# Side-chain substitutions in a nanobody against BgtAcSP-30091

This site on BgtAcSP-30091, a protein from the powdery mildew fungus Blumeria graminis, poses a mixed chemical problem. Aromatic and aliphatic side chains lie among polar groups and exposed backbone, spread over strands and loops. A binder has to cover the nonpolar surface while replacing the hydrogen bonds to water that it displaces.

Target sequence: MKISLIASIVTGLSFLKPMVAHMVFCGIQEVSMDNVRNVARVQWDIELESVHTHYNGKFPRNIRLDPKYGEGPFRGYPVNTHFAIYEGPASFIFLVVSNKDLSVLKLYYTFAGGYEECPLE

Starting nanobody: QVQLQESGGGLVQAGGSLRLSCAASGTIYRILIAGWYRQAPGKERELVASINSGGGTEYADSVKGRFTISRDNAKNTVYLQMNSLKPEDTAVYYCAVNATTRSNPRRSGLYWGQGTQVTVSS

Structure prediction before any mutation:
Amino acid sequence: MKISLIASIVTGLSFLKPMVAHMVFCGIQEVSMDNVRNVARVQWDIELESVHTHYNGKFPRNIRLDPKYGEGPFRGYPVNTHFAIYEGPASFIFLVVSNKDLSVLKLYYTFAGGYEECPLE
Amino acid sequence: QVQLQESGGGLVQAGGSLRLSCAASGTIYRILIAGWYRQAPGKERELVASINSGGGTEYADSVKGRFTISRDNAKNTVYLQMNSLKPEDTAVYYCAVNATTRSNPRRSGLYWGQGTQVTVSS
Repeated sequence: MKISLIASIVTGLSFLKPMVAHMVFCGIQEVSMDNVRNVARVQWDIELESVHTHYNGKFPRNIRLDPKYGEGPFRGYPVNTHFAIYEGPASFIFLVVSNKDLSVLKLYYTFAGGYEECPLE
Repeated sequence: QVQLQESGGGLVQAGGSLRLSCAASGTIYRILIAGWYRQAPGKERELVASINSGGGTEYADSVKGRFTISRDNAKNTVYLQMNSLKPEDTAVYYCAVNATTRSNPRRSGLYWGQGTQVTVSS
């Protein structure tokens, strides 16, 4: 009885360690997944195409993904690495794409003429 | 093969300025994103600044307002202008480049320079 209780307490404490912030490598740098998820959630509260860039970009925008990834609709929005929500019009490096409940979540780094997906594992 | 050549490091007094350059050569086709890392003795390597080919930038909080990253796409060269230097900026600075090559123009790879020493004295 007493030994079981002690073992349960130690086991419970050990799984609290994985609460360290999750970072993923994207392009040449690490990006916080807490920040990515926050931007992905916030974009669904921003009016579509209400944030403008210098080059006629408008965000949030509807994004088309292969149906194998899950159910849409999907939206994309720029990510600042320092937890400030992108407000335009400056150029950006990172873009998040998600559906509303975040069951689909993708991160990209951008460049002139394209995007490259970042593995989230 | 891709070669990265860093230059512009050296010894400077606090409050001074340096400009680092990273020239990419060899089989490089396009630089998609580039940046500078630094590593001081006994510390982990940290990202200082990054820039994509569209002109988007990111900076470490410790260098915002003092350092400026830029690039010259025609020369495949990336620059770091470092102003208002502090002793805490003393480190080896490394260029990092995510680029495609002529042999594999559809897939990017990550390449590193050999590093250049920056020493800021008080």

Every structure here is a computer model, and every statement about binding comes from a calculated assessment of the interface, not from an experiment. Residues are numbered sequentially along each chain, without an antibody numbering scheme. Each mutant carries one substitution in the nanobody and is compared with the template, the best design up to that point.

In the starting model, the nanobody's CDR1 loop lies against the target's Gly27, Ile28, Ile93, Tyr109 and Phe111. CDR2 forms hydrogen bonds with target residues that include Thr81, Phe92 and Thr110, while CDR3 reaches the target's Phe25, Gly27, Ile28 and Tyr109.

## Leucine 32 to valine

What happens when leucine 32 in CDR1 becomes valine?

Prediction: Computed binding goes down sharply. Leu32 rests against the target's Phe111, whereas the valine mutant yields no reliable model of the complex. Valine is shorter and branches next to the backbone, so it may fail to reach the aromatic ring.

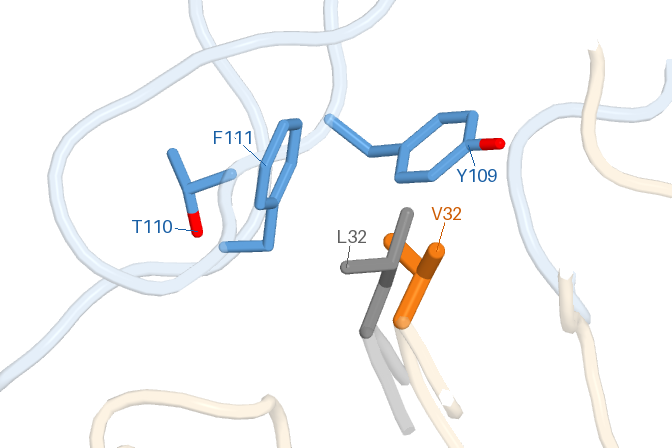
Leucine 32 to valine is shown near the target's Tyr109, Thr110 and Phe111, with the old side chain in gray, the new one in orange and target residues in blue. These views use one predicted model apiece and draw its polar contacts as dashes; only those that persist from model to model count as bonds in the text.

## Alanine 96 to serine

How does the design respond to changing alanine 96 in CDR3 to serine?

Prediction: The mutant ranks far lower. Ala96 only grazes the target's Ile28, and with serine the nanobody cannot be placed with confidence. The added hydroxyl may be costly beside a hydrocarbon side chain that offers it no hydrogen bond.

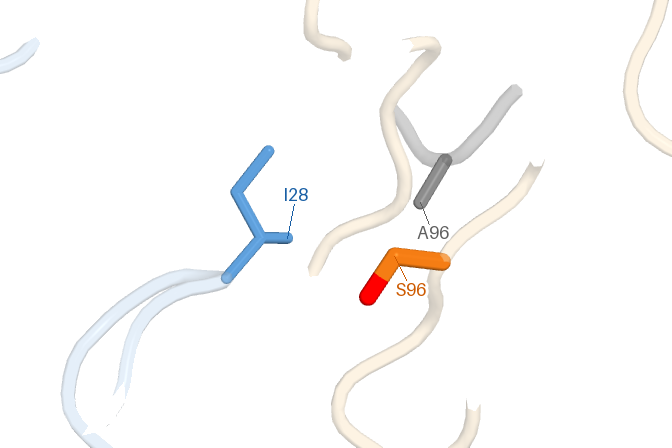
Alanine 96 to serine is shown beside the target's Ile28.

## Glycine 56 to alanine

What follows from changing glycine 56 in CDR2 to alanine?

Prediction: Predicted binding is greatly reduced. Gly56 skims the target's Ser91, Phe92 and Ile93, and the mutant's position on the target is uncertain. Even a methyl group may crowd this approach, or the loop may need backbone angles that glycine adopts most easily.

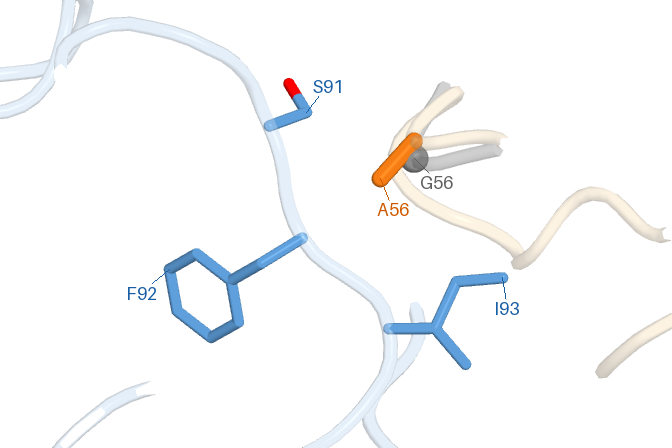
Glycine 56 to alanine is overlaid on the template's pose, near the target's Ser91, Phe92 and Ile93.

## Leucine 32 to lysine

What is the effect of changing leucine 32 to lysine?

Prediction: Computed binding goes up, and this mutant becomes the template. Lys32 keeps leucine's contact with the target's Phe111, also lies against Tyr109, and forms a salt bridge with Glu116. Lysine probably suits this spot because its hydrocarbon stem can cover aromatic rings while its charged tip reaches the carboxylate. Elsewhere, the nanobody's Asn98 gains a hydrogen bond to the target's Tyr109, and its Ile33 loses contact with the target's Gly27 and Ile93.

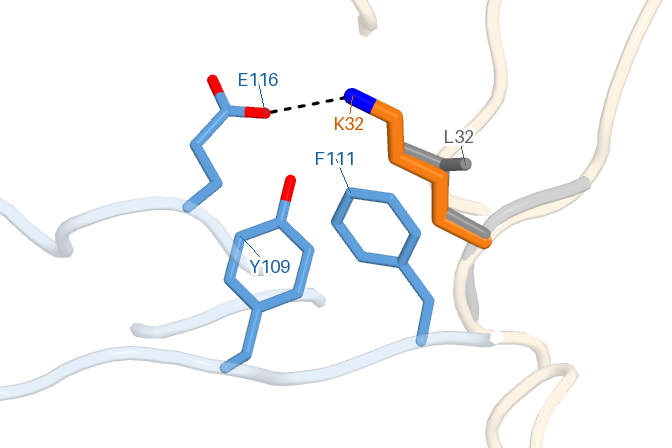
Leucine 32 to lysine is shown with the target's Tyr109, Phe111 and Glu116.

## Valine 97 to proline

How does the design fare when valine 97 in CDR3 becomes proline?

Prediction: The substitution is predicted to impair binding severely. Val97 has only marginal contact with the target's Ile28, and no dependable complex emerges with proline. Proline restricts the backbone and removes its amide hydrogen, which could distort the base of CDR3.

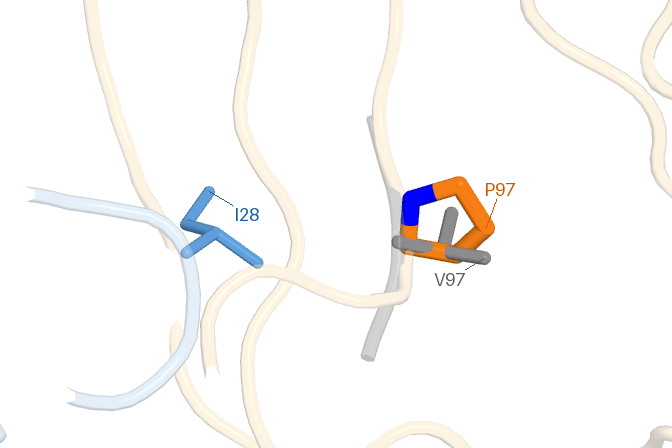
Valine 97 to proline is overlaid on the template's pose, beside the target's Ile28.

## Serine 50 to threonine

What does changing serine 50 in CDR2 to threonine do?

Prediction: The mutant ranks lower. Like serine, Thr50 touches the target's Ile28 and hydrogen bonds to Gln29. It also reaches the target's Ile93, and the nanobody's Ile33 regains contact with the target's Gly27. These added contacts do not explain the decline, although the extra methyl group might fit awkwardly.

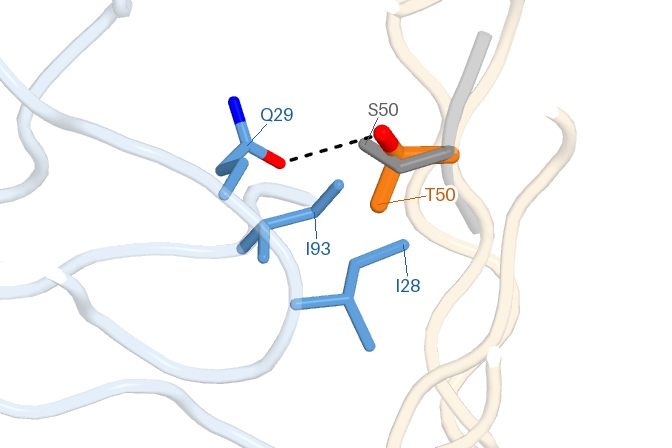
Serine 50 to threonine is shown with the target's Ile28, Gln29 and Ile93.

## Isoleucine 33 to leucine

What happens when isoleucine 33 in CDR1 becomes leucine?

Prediction: Predicted binding is essentially unchanged, and the template keeps isoleucine. Ile33 sits against the target's Ile28 and Tyr109, and leucine extends this contact to Gly27 and Ile93. The two isomers appear to serve this nonpolar patch about equally well.

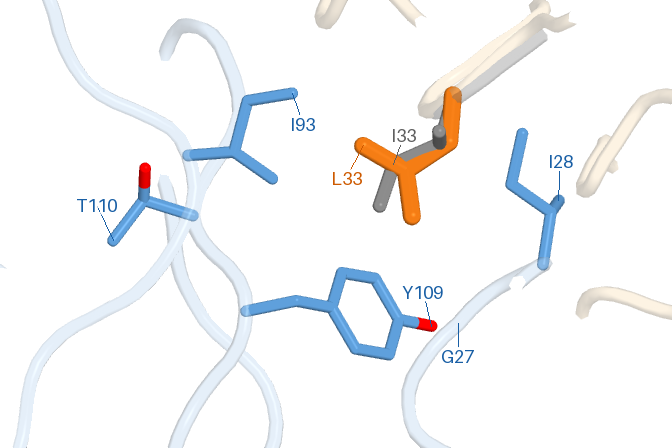
Isoleucine 33 to leucine is shown among the target's Gly27, Ile28, Ile93, Tyr109 and Thr110.

## Glycine 35 to lysine

What comes of changing glycine 35 in CDR1 to lysine?

Prediction: Computed binding falls steeply. Gly35 lies just within reach of the target's Ile28, and the lysine mutant has no trustworthy docked arrangement. A long, charged side chain probably finds neither enough room nor a suitable partner in this nonpolar spot.

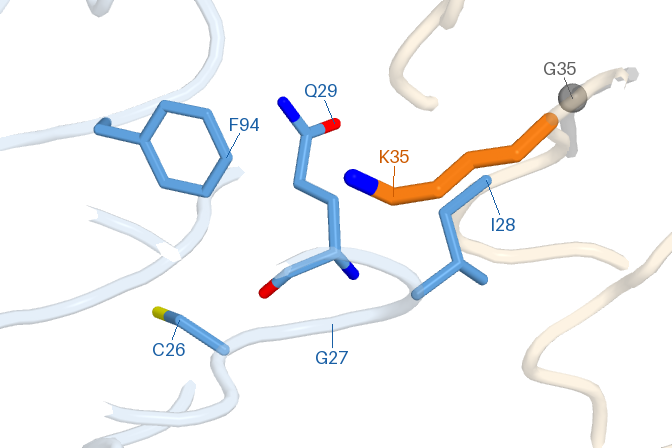
Glycine 35 to lysine is overlaid on the template's pose, near the target's Cys26, Gly27, Ile28, Gln29 and Phe94.

## Glycine 35 to alanine

What comes of changing glycine 35 to alanine?

Prediction: Predicted binding is improved, so Ala35 joins Lys32 in the template. Where glycine hardly meets the target's Ile28, alanine's methyl group nestles against it, plausibly filling a small hydrophobic gap. The nanobody's Ile33 also regains contact with the target's Gly27. The gain comes despite some lost packing: the nanobody's Lys32, Ser50 and Leu110 ease away from the target's Tyr109, Ile28 and Phe25, respectively.

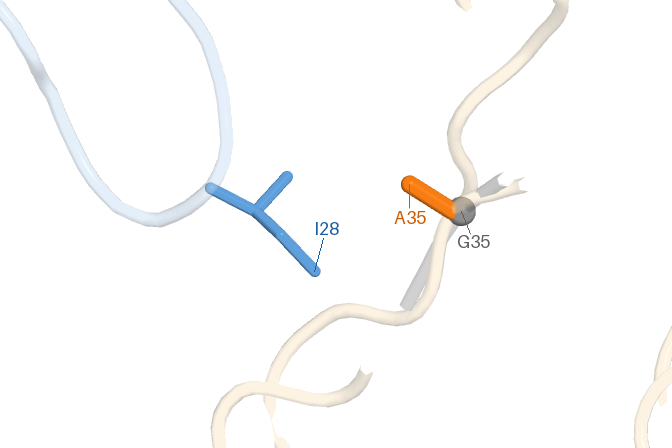
Glycine 35 to alanine is shown beside the target's Ile28.

## Serine 108 to arginine

How does the design respond when serine 108 in CDR3 becomes arginine?

Prediction: The mutant ranks far below the template. Ser108 now only brushes the target's Tyr109 and Glu116, and with arginine the complex is not modelled with confidence. Arginine could in principle pair with Glu116, but the nanobody's Lys32 already does, so another large cation may crowd or repel it.

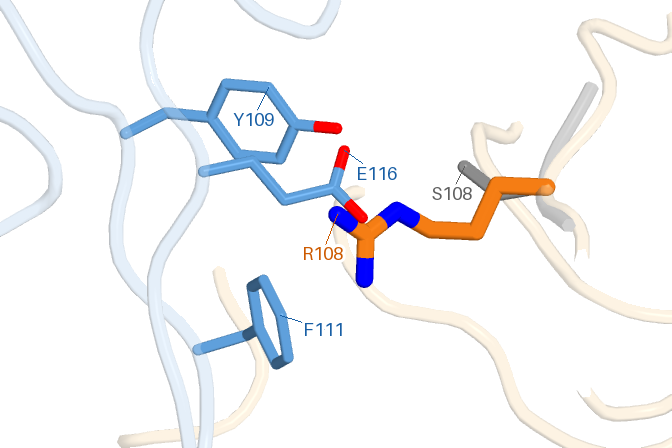
Serine 108 to arginine is overlaid on the template's pose, near the target's Tyr109, Phe111 and Glu116.

## Isoleucine 51 to tyrosine

What is the effect of changing isoleucine 51 in CDR2 to tyrosine?

Prediction: Predicted binding drops a long way. Ile51 makes little contact with the target's Ile93, and the mutant gives no convincing bound structure. This position usually faces into a nanobody's core, so a bulky ring may displace CDR2 from within.

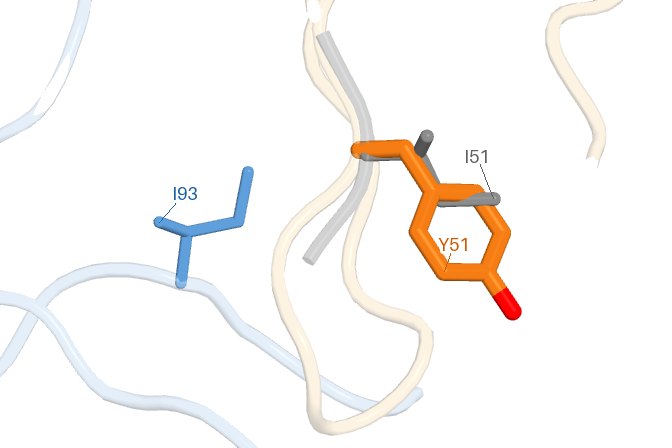
Isoleucine 51 to tyrosine is overlaid on the template's pose, near the target's Ile93.

## Glycine 56 to arginine

What does changing glycine 56 to arginine do?

Prediction: The substitution is predicted to impair binding greatly. Glycine's light contact with the target's Ser91, Phe92 and Ile93 gives way to an uncertain placement. Because alanine has a similar effect, the cause is more likely the loss of glycine's small size or flexibility than the added charge.

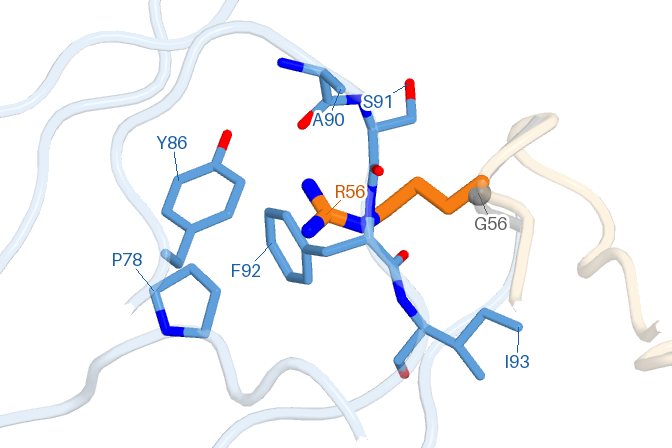
Glycine 56 to arginine is overlaid on the template's pose, near the target's Pro78, Tyr86 and Ala90 to Ile93.

## Asparagine 98 to leucine

How does the design fare when asparagine 98 in CDR3 becomes leucine?

Prediction: Computed binding goes down by a wide margin. Asn98 hydrogen bonds to the target's Tyr109 and to the backbone of Gly27. Leucine touches both residues, but its side chain can bond to neither, and the nanobody's Ile33 loses contact with the target's Gly27. The two side chains are similar in shape, which suggests that the polar amide is what matters.

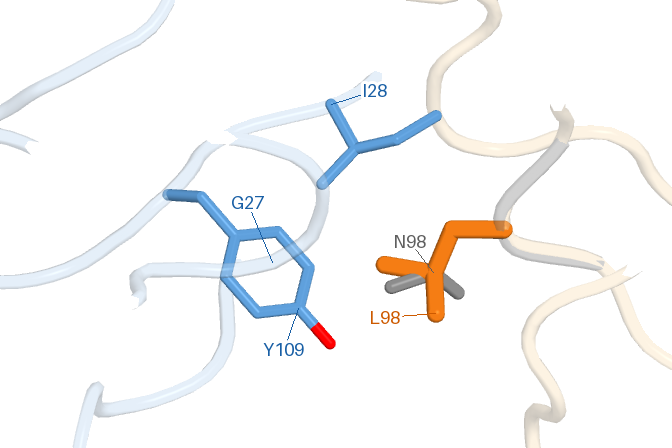
Asparagine 98 to leucine is shown with the target's Gly27, Ile28 and Tyr109.

## Glycine 55 to isoleucine

What follows from changing glycine 55 in CDR2 to isoleucine?

Prediction: The mutant ranks much lower. Gly55 scarcely touches the target's Ser91, whereas isoleucine contacts the target's Tyr55 and Ser91 and bonds to Ser91 through its own backbone. However, the nanobody's Asn52 loses its hydrogen bond to the target's Phe92 backbone, and its Gly54 loses a backbone hydrogen bond to the target's Ser91. The branched side chain seems to reshape the turn at the expense of its neighbours.

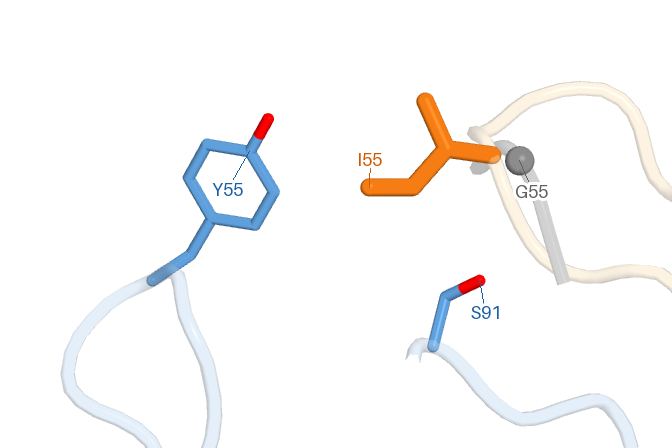
Glycine 55 to isoleucine is shown with the target's Tyr55 and Ser91.

## Glycine 56 to leucine

What happens when glycine 56 becomes leucine?

Prediction: Predicted binding is strongly reduced. Glycine passes close to the target's Ser91, Phe92 and Ile93, but the leucine mutant settles into no credible complex. Small, charged and large hydrophobic replacements all fare alike here, which points to a need for glycine itself.

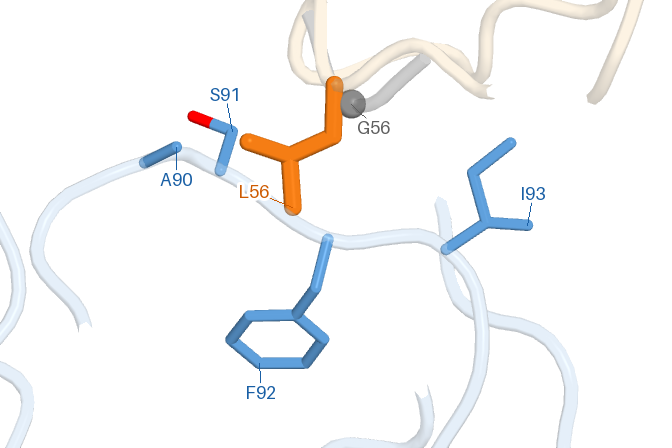
Glycine 56 to leucine is overlaid on the template's pose, near the target's Ala90, Ser91, Phe92 and Ile93.

## The resulting design

The best design carries leucine 32 to lysine and glycine 35 to alanine. It ranks far higher than the starting nanobody, and its interface is modelled with confidence.

Final sequence: QVQLQESGGGLVQAGGSLRLSCAASGTIYRIKIAAWYRQAPGKERELVASINSGGGTEYADSVKGRFTISRDNAKNTVYLQMNSLKPEDTAVYYCAVNATTRSNPRRSGLYWGQGTQVTVSS

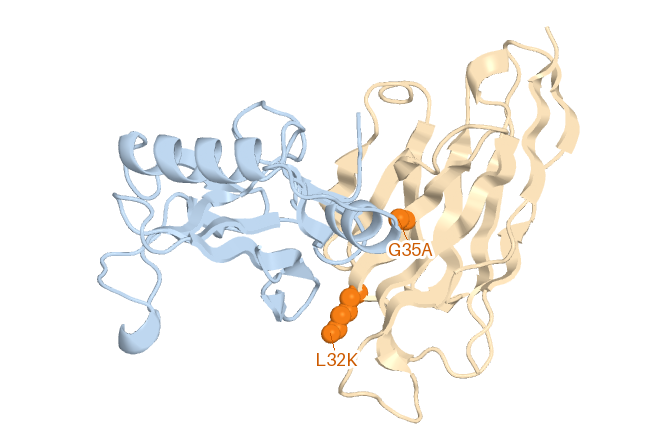
The whole final complex is shown with the target in pale blue, the nanobody in pale orange and the side chains that differ from the start as orange spheres.

## What this target wants from a binder

The predictions favor close-fitting nonpolar side chains around the target's Ile28, supplied by the nanobody's Ile33, Ala35, Ala96 and Leu110. Position 33 accepts isoleucine or leucine, while positions 35 and 96 do best with alanine among the residues tried. At position 32 they favor lysine, which spans the target's Phe111 and Glu116.

Hydrogen bonds carry much of the remaining interface. The predictions favor Asn98 facing the target's Gly27 and Tyr109, and Ser50 facing its Gln29. The nanobody's Tyr37, Asn52 and Glu58 also bond to the target's Ile28 backbone, Thr110 and Thr81, respectively, though no substitution tests them.

The predictions argue against replacing the nanobody's Gly55 or Gly56, and against valine at 32, lysine at 35, threonine at 50, tyrosine at 51, serine at 96, proline at 97, leucine at 98 and arginine at 108. Extra contact alone does not raise predicted binding; the favored substitutions match the local space and charge while preserving the surrounding hydrogen bonds.